# Mutating a minibinder against undecaprenyl-phosphate 4-deoxy-4-formamido-L-arabinose transferase

A tryptophan marks one end of a greasy, mostly helical patch on our target, undecaprenyl-phosphate 4-deoxy-4-formamido-L-arabinose transferase. Against that patch lies a 65-residue minibinder. Every structure and binding effect we discuss is inferred by computation, and none is observed in an experiment.

Target sequence: MSPIQKLSIIMPAYNEGQSIHLILEKIKGVQLQAGINKEVIIVNDASTDNTEAAVLQYREANPELNILYICQPENRGKGAALHAGIARATGEYLIIQDADLEYDPQEYNDLLQPVLKGMADVVYGSRFMGSNPHRILFFWHTLGNNFLTFISNMFTNLNLTDMETCYKLFRTELIQGLVLREKRFGFEPEVTAKMARIPGIRIYEVGISYYGRTYAEGKKIGWQDGVRALYCILKYGLLRIK

Starting binder: DHHEEIRRKRRQLFVIRQLIPIVAGMKEQADKDGDHDKYEALKELLDLIRELEEMLEKEIEEAEQ

The two are predicted to dock like this:
């Protein structure tokens, strides 16, 4: 018997009405190994466009895909949407899937490998490992991301190569047992610090593809996001807030 | 190991101290640029960094007693 029968896919969504069907179609097309079933949990962060209609229409047209739809009463941020989705997860493991197309769901099977071998509680995807396709980013943006990962590693005593990655796979009961506080930005440094403190935690890293966008193509990462990330690394890594 | 713990805290303190002038300089520049939101975020970060400096200094002092 596989240690996992169901994978919960947590998808925060805000104003993704033009594209959410595309990522859902990719998820539907993934054949998970070992007969693992999919549970998609979509948390709509009070979108102002047609995101809700797009999700409901897709769900009605595709009853074979298990979709749980949750709409927040008001915009609360990506972290809060993740918290709501994590709370509803019923799979033995869960994964975070942004509603954009920067990360490829076909790689769920790669992330599951350490889990299927009985070795992992947590698996991080890394845009900087392996030979998988990944878009070449500007040098200084990569250096900034590496700096944040380095500082996080120093305070968590981990050796991750890509702490900020979207693709994080967790044993559901472990992450549901955490008090997660960051409602807007900072989910990644917070969850990393708190997972690192769990006695006997088994964390693996697997190379993934990455199809990121530039600022000209609509990338929305700014200086404020980097400042907040560093703040959260220090707060949760060094202050050790539960 | 007690000595390894103290060395680890000293390395953390060193990094924290290097961040202080960098973040303070960035905060001053944000003020000159009139970027209020960036200034407030950097001020909050600097306040945390100074709190952490004091915490680490105290922990090292207590561990050496």
């Amino acid at each position: 018997m596989s240690p996992i029968q169901k994978l919960s896919i947590i998808m925060p969504a805000y104003n993704e009405g033009q594209s959410i069907h595309l990522i859902l179609e990719k998820i539907k097309g993934v054949q998970l190994q070992a007969g693992i079933n999919k549970e998609v949990i979509i948390v709509n962060d009070a979108s102002t466009d047609n995101t809700e209609a797009a999700v409901l229409q897709y769900r009605e047209a595709n009853p074979e895909l298990n979709i749980l739809y949750i709409c927040q009463p008001e915009n609360r941020g990506k972290g809060a949407a993740l918290h709501a989705g994590i709370a509803r997860a019923t799979g033995e493991y869960l994964i975070i899937q942004d509603a954009d197309l920067e990360y490829d769901p076909q790689e769920y099977n790669d992330l599951l490998q350490p889990v299927l071998k009985g070795m992992a509680d947590v698996v991080y995807g890394s845009r900087f490992m392996g030979s998988n396709p990944h878009r070449i980013l500007f040098f200084w943006h990569t250096l900034g991301n590496n700096f944040l990962t380095f500082i996080s590693n120093m305070f968590t005593n981990l050796n991750l190569t890509d702490m900020e990655t979207c693709y994080k796979l967790f044993r559901t009961e472990l992450i549901q047992g955490l008090v997660l506080r960051e409602k807007r930005f900072g989910f990644e440094p917070e969850v990393t610090a708190k997972m690192a403190r769990i006695p006997g935690i088994r964390i693996y890293e697997v190379g993934i593809s990455y199809y990121g966008r530039t600022y000209a193509e609509g990338k929305k990462i700014g200086w404020q996001d980097g400042v907040r990330a560093l703040y959260c690394i220090l707060k949760y890594g060094l202050l050790r807030i539960k | 190991d007690h000595h390894e713990e103290i060395r680890r805290k000293r390395r953390q303190l060193f990094v924290i101290r290097q961040l202080i002038p960098i973040v303070a300089g960035m905060k001053e520049q944000a003020d000159k640029d009139g970027d209020h939101d960036k200034y407030e975020a950097l001020k909050e970060l600097l306040d945390l960094i100074r709190e952490l400096e004091e915490m680490l200094e105290k922990e090292i002092e207590e561990a050496e007693q």

The binder's helix 1 meets target M154, F155 and L238, while its helix 2 runs from target W223 to L239. All mutations are in the binder, and residues numbered above 65 belong to the target. We compare each mutant with the reference, the best design so far, which is initially the starting binder.

## L48K

Q: Binder L48, in helix 2, nestles against target Y231, L234, K235 and L239. How would you describe the impact of L48K on binding?

A: Strongly negative, most likely. The mutant has no reliable placement on the target. Lysine probably suits this spot poorly because it brings a positive charge among hydrophobic side chains and near K235.

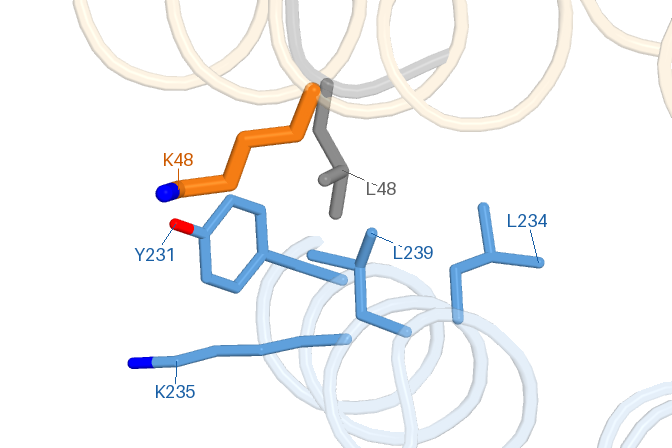
L48K laid onto the earlier pose, with the old side chain gray, the new one orange, and target Y231, L234, K235 and L239 blue. These views use one predicted model apiece and draw its polar contacts as dashes; a bond that most other predictions lack is treated as absent in the text.

## A41G

Q: Binder A41, in helix 2, only grazes target V227. What's the binding verdict on A41G?

A: Unfavorable: much weaker predicted binding, with no convincing pose. So light a contact hardly explains that. Glycine's flexibility may unsettle this stretch of helix.

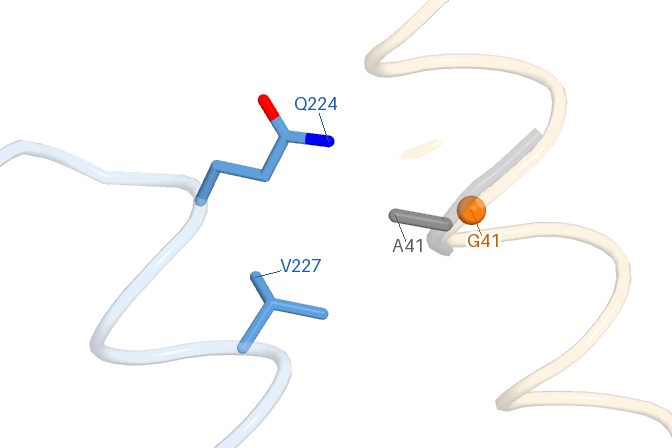
A41G laid onto the earlier pose, with target Q224 and V227.

## L48M

Q: Return to binder L48 and its neighbors, target Y231, L234, K235 and L239. Is L48M a gain-of-affinity substitution?

A: No, it reduces predicted affinity. The pose shifts, and M48 keeps only Y231. Binder Q12 gains a hydrogen bond to the L238 backbone, A41 meets Q224 and L52 meets Y231, but Q12 loses F155, V15 loses M154 and L42 loses V227. Methionine, being hydrophobic, does less harm than lysine, yet leucine's branched shape seems to fit better than either unbranched chain.

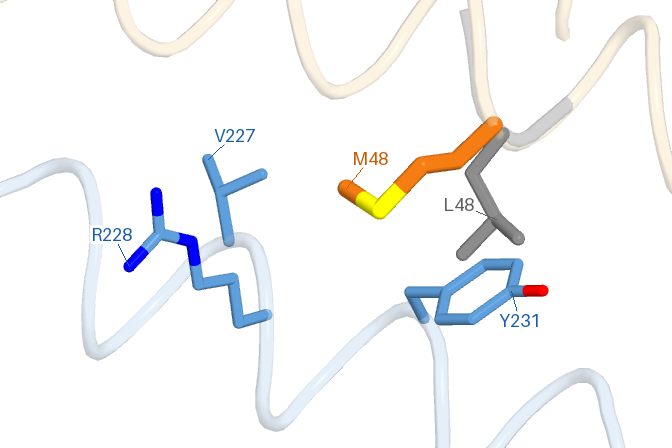
L48M, with the old binder laid onto the new pose, beside target V227, R228 and Y231.

## I49F

Q: Binder I49, in helix 2, rests on target L234. Will I49F let the binder engage the target more strongly?

A: No, far less strongly, by prediction. No dependable complex emerges. Phenylalanine is hydrophobic too, but its rigid ring may need more room than isoleucine occupies.

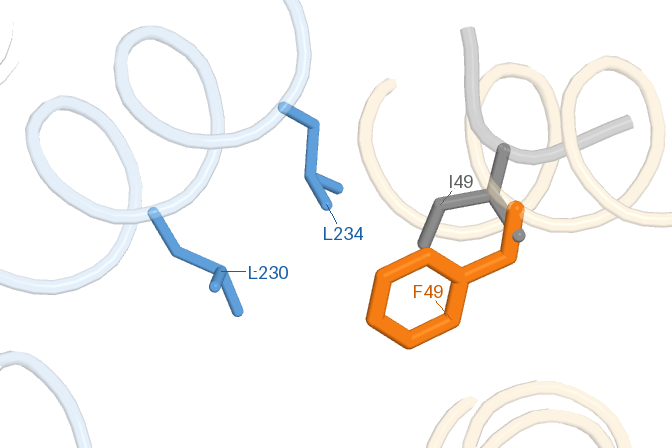
I49F beside target L230 and L234.

## I49W

Q: Now the same isoleucine, lying against target L234, becomes tryptophan. Is the I49W mutant worse at binding than the reference?

A: Yes, it is predicted to be far worse, again without a trustworthy pose. Two aromatics with the same result suggest a space suited to a compact side chain.

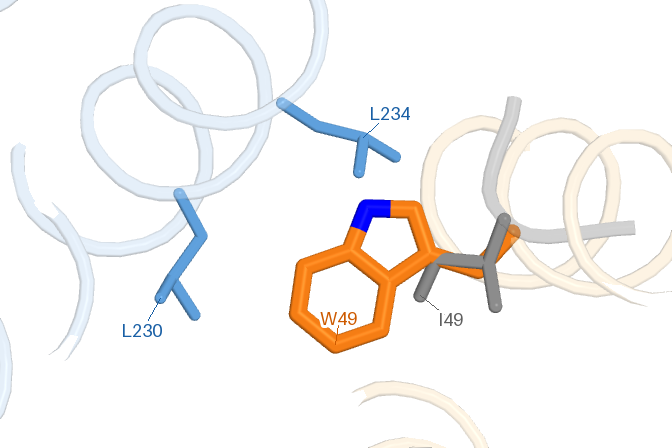
I49W beside target L230 and L234.

## E44L

Q: Binder E44, in helix 2, leans on target Y231. What's the binding outcome of E44L?

A: A large predicted reduction, and the binder's position becomes uncertain. Leucine might seem a natural partner for an aromatic ring, but glutamate may supply something else, perhaps a useful negative charge.

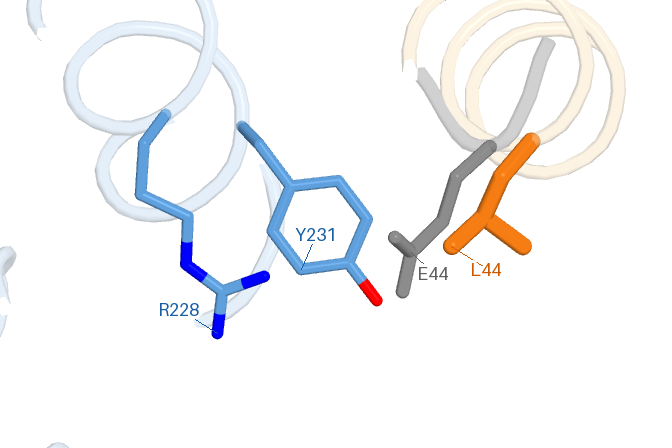
E44L laid onto the earlier pose, with target R228 and Y231.

## V15L

Q: Binder V15, in helix 1, touches target M154. How would you describe the impact of V15L on binding?

A: Very negative, most likely, and no credible pose remains. Leucine adds just one carbon but reaches farther than valine, which may crowd the approach to M154.

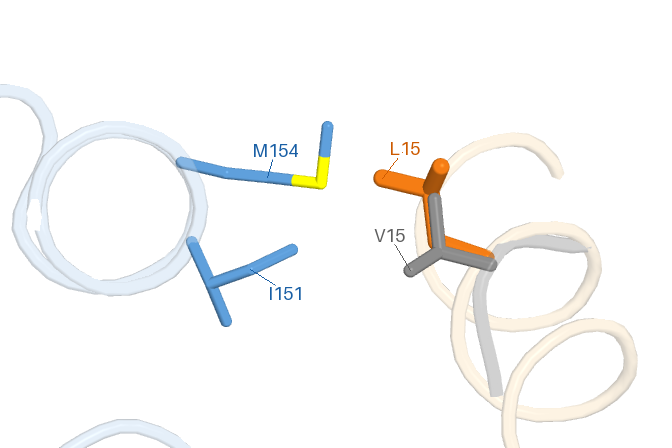
V15L laid onto the earlier pose, with target I151 and M154.

## D1S

Q: Binder D1, in the loop at the start of the chain, has no lasting contact with the target. What's the binding verdict on D1S?

A: Favorable: stronger predicted binding. Serine makes no lasting contact either, so the interface offers no explanation. D1S is the first mutation we carry into the reference.

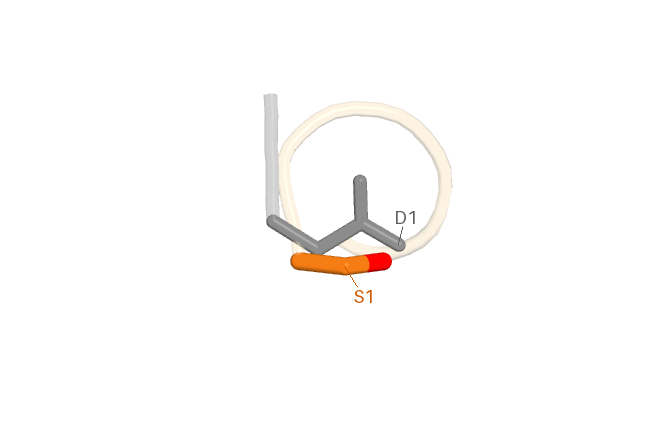
D1S, with no target residue near enough to draw.

## K38W

Q: Binder K38, in helix 2, lies against target W223. Is K38W a gain-of-affinity substitution?

A: No, computed affinity falls. Yet W38 touches W223, Q224 and V227, while binder Q12 gains M154 and M26 gains W223. Binder L45, however, loses L230. The bulky ring may disturb packing farther along the helix, and lysine's charge may be missed. More contacts need not make a better design.

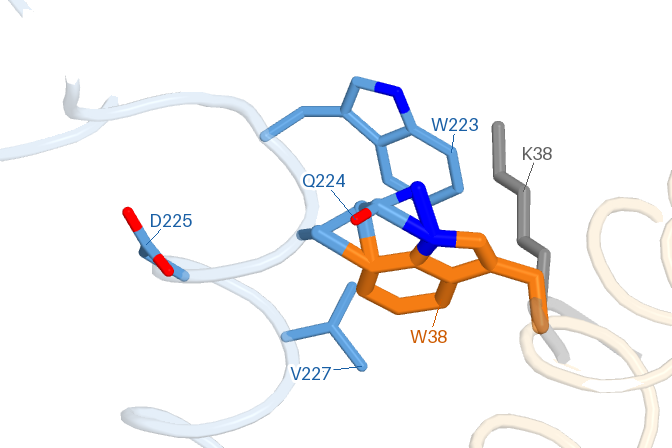
K38W beside target W223, Q224, D225 and V227.

## E51V

Q: Binder E51, in helix 2, just brushes target L239. Will E51V let the binder engage the target more strongly?

A: No, about as strongly, in the prediction, so we keep glutamate. V51 has no persistent target contact, binder Q12 picks up L238, and M55 lets go of it. This position appears peripheral.

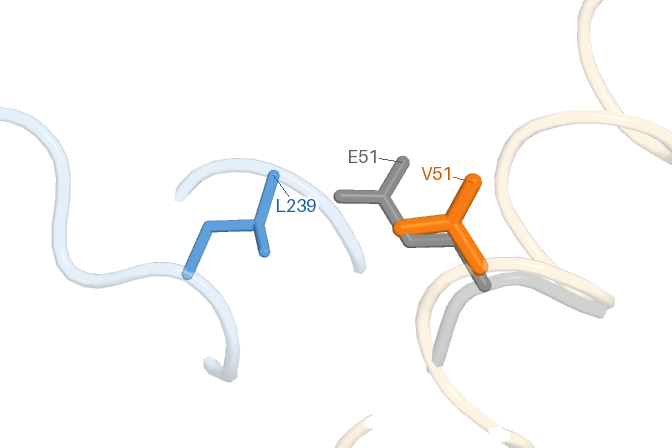
E51V beside target L239.

## E44Q

Q: Consider binder E44 on target Y231 again, now exchanged for its uncharged amide. Is the E44Q mutant worse at binding than the reference?

A: Yes, far worse by prediction, with no well-defined pose. Glutamine preserves size and polarity, yet fares like leucine. Both remove the negative charge, which suggests that it matters, although the contacts identify no salt bridge.

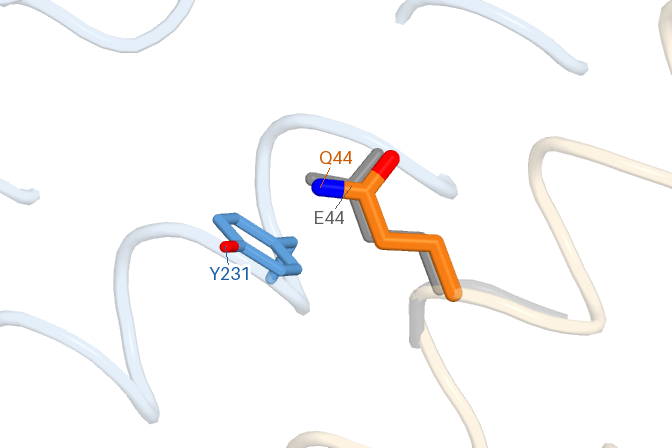
E44Q laid onto the earlier pose, with target Y231.

## L45W

Q: Binder L45, in helix 2, sits against target L230 and Y231. What's the binding outcome of L45W?

A: A steep reduction is expected, and the mutant finds no reliable pose. This leucine lies in the middle of the contact face, where tryptophan is probably too large.

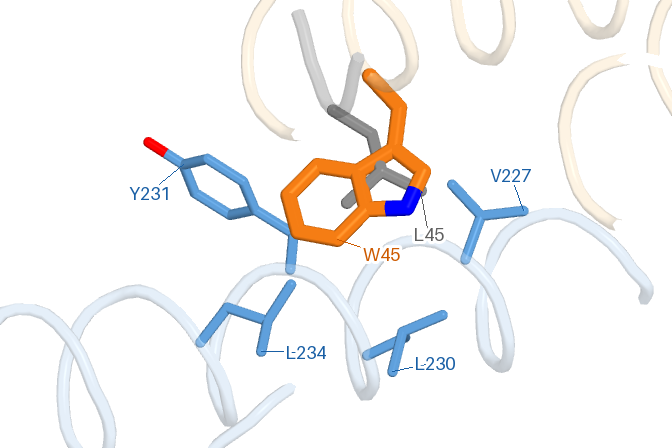
L45W beside target V227, L230, Y231 and L234.

## R50F

Q: Binder R50, in helix 2, makes no sustained target contact. How would you describe the impact of R50F on binding?

A: Positive, most likely. F50 has no sustained contact either, but binder L19 now reaches target L234. The effect may be indirect, through the way the binder's helices sit together. R50F joins D1S in the reference.

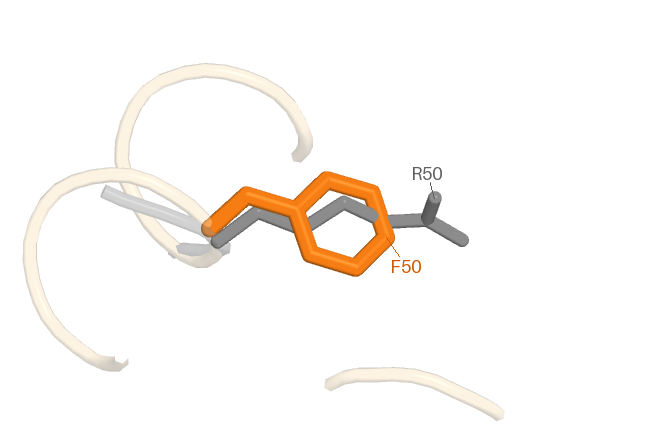
R50F, with no target residue close enough to show.

## E51R

Q: Binder E51 still skims target L239, and this time we reverse its charge. What's the binding verdict on E51R?

A: Indifferent: no real change is predicted, and the reference stands. Arginine skims L239 too. With acidic, basic and hydrophobic residues all comparable, this position seems to care little about chemistry.

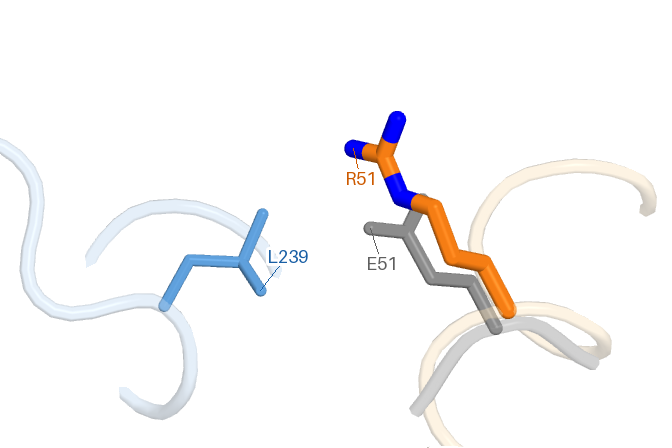
E51R beside target L239.

## E5R

Q: Binder E5, in helix 1, has no stable target contact. Is E5R a gain-of-affinity substitution?

A: No, predicted affinity is essentially unchanged, so we leave it out. R5 has no stable contact either, and is probably too remote for its charge to count.

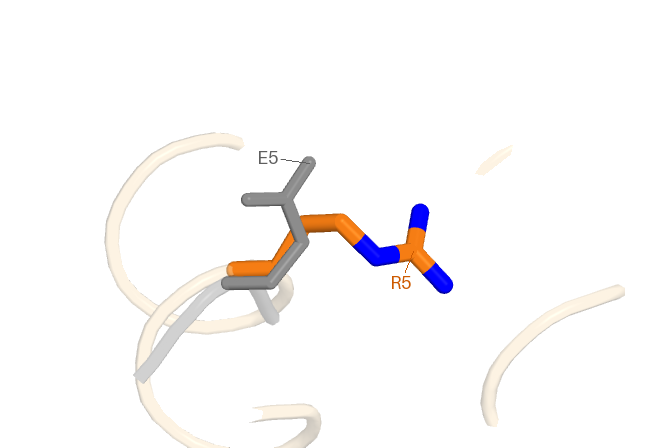
E5R, with no target residue within drawing range.

## K38E

Q: Return to binder K38, resting on target W223. Will K38E let the binder engage the target more strongly?

A: No, much less strongly, according to the prediction, and the pose is left in doubt. A long, positively charged side chain can lie favorably on an aromatic ring. Tryptophan offers packing without that charge, and glutamate is shorter and negative, which may explain why both lose and glutamate loses more.

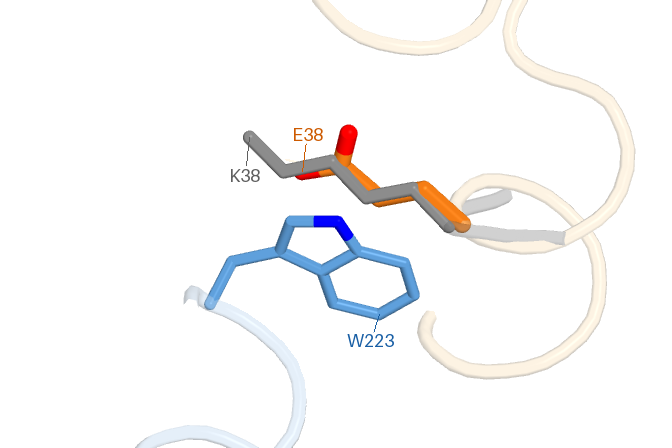
K38E laid onto the earlier pose, with target W223.

## L52G

Q: Binder L52, in helix 2, presses on target L234, L238 and L239. Is the L52G mutant worse at binding than the reference?

A: No, it is predicted to be better. G52 only grazes L238 and L239, but binder L48 gains L239, and Q12 both packs against M154 and hydrogen-bonds to its backbone. Binder L19 loses L234 and E44 loses Y231. Removing bulk may let the binder settle more comfortably. We carry L52G forward.

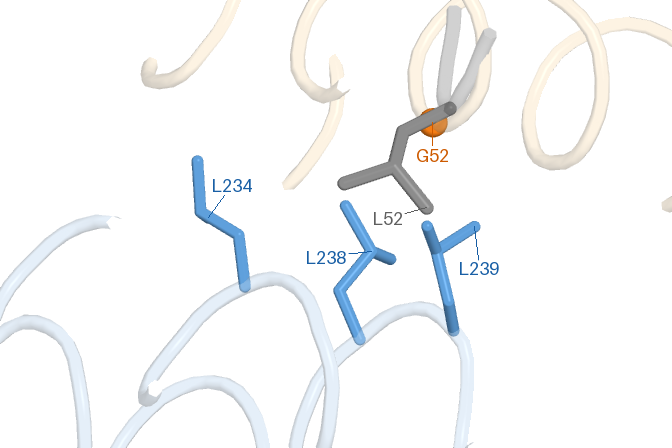
L52G beside target L234, L238 and L239.

## L45K

Q: Binder L45 remains against target L230 and Y231. What's the binding outcome of L45K?

A: A large predicted reduction, with no dependable pose. Burying a charge here is presumably costly. Taken with tryptophan, this suggests the position needs both hydrophobicity and moderate size.

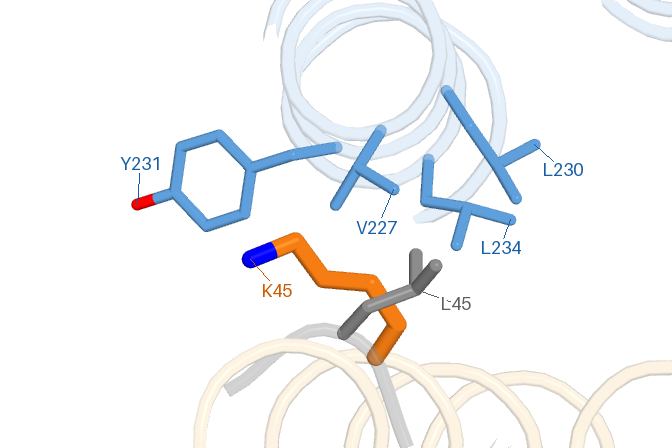
L45K beside target V227, L230, Y231 and L234.

## The resulting design

The best design is D1S/R50F/L52G. It is predicted to bind far better than the starting binder, and its interface is modelled with confidence.

Final binder: SHHEEIRRKRRQLFVIRQLIPIVAGMKEQADKDGDHDKYEALKELLDLIFEGEEMLEKEIEEAEQ

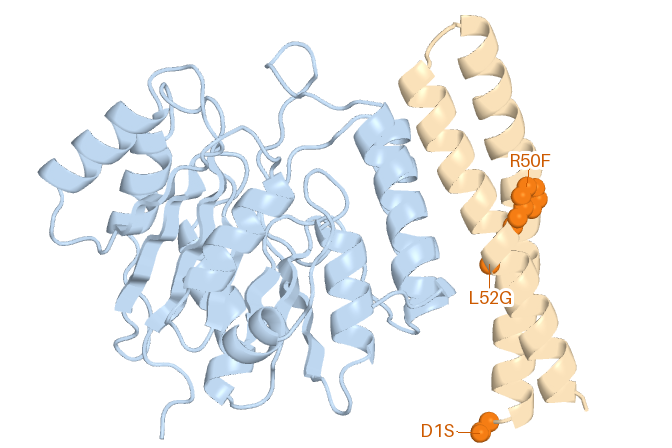
The final complex, with the target pale blue, the binder pale orange and the mutated side chains as orange spheres.

## What this target wants

The predictions favor a closely fitted aliphatic core on binder helix 2: L45 on target L230 and Y231, I49 on L234, and L48 among Y231, L234, K235 and L239. At one end, they favor K38 on target W223, with A41 alongside. At the other, they favor glycine over leucine at 52, while M55 and L56 cover target L238. Glutamate is preferred at 44, even though its Y231 contact is gone from the final model.

On binder helix 1, small, hydrophobic V15 suits target M154. Q12 hydrogen-bonds to that residue's backbone and touches F155, and I16 spans F155 and L238, though neither is tested by mutation. Binder K9 sits near target R240, a possible repulsion that is also untested.

The predictions argue against lysine at 45 or 48, methionine at 48, bulkier residues at 15, 45 or 49, glycine at 41, and loss of the native charge at 38 or 44. Positions 5 and 51 appear tolerant, while the predicted gains from S1 and F50 show that residues off the interface deserve attention too.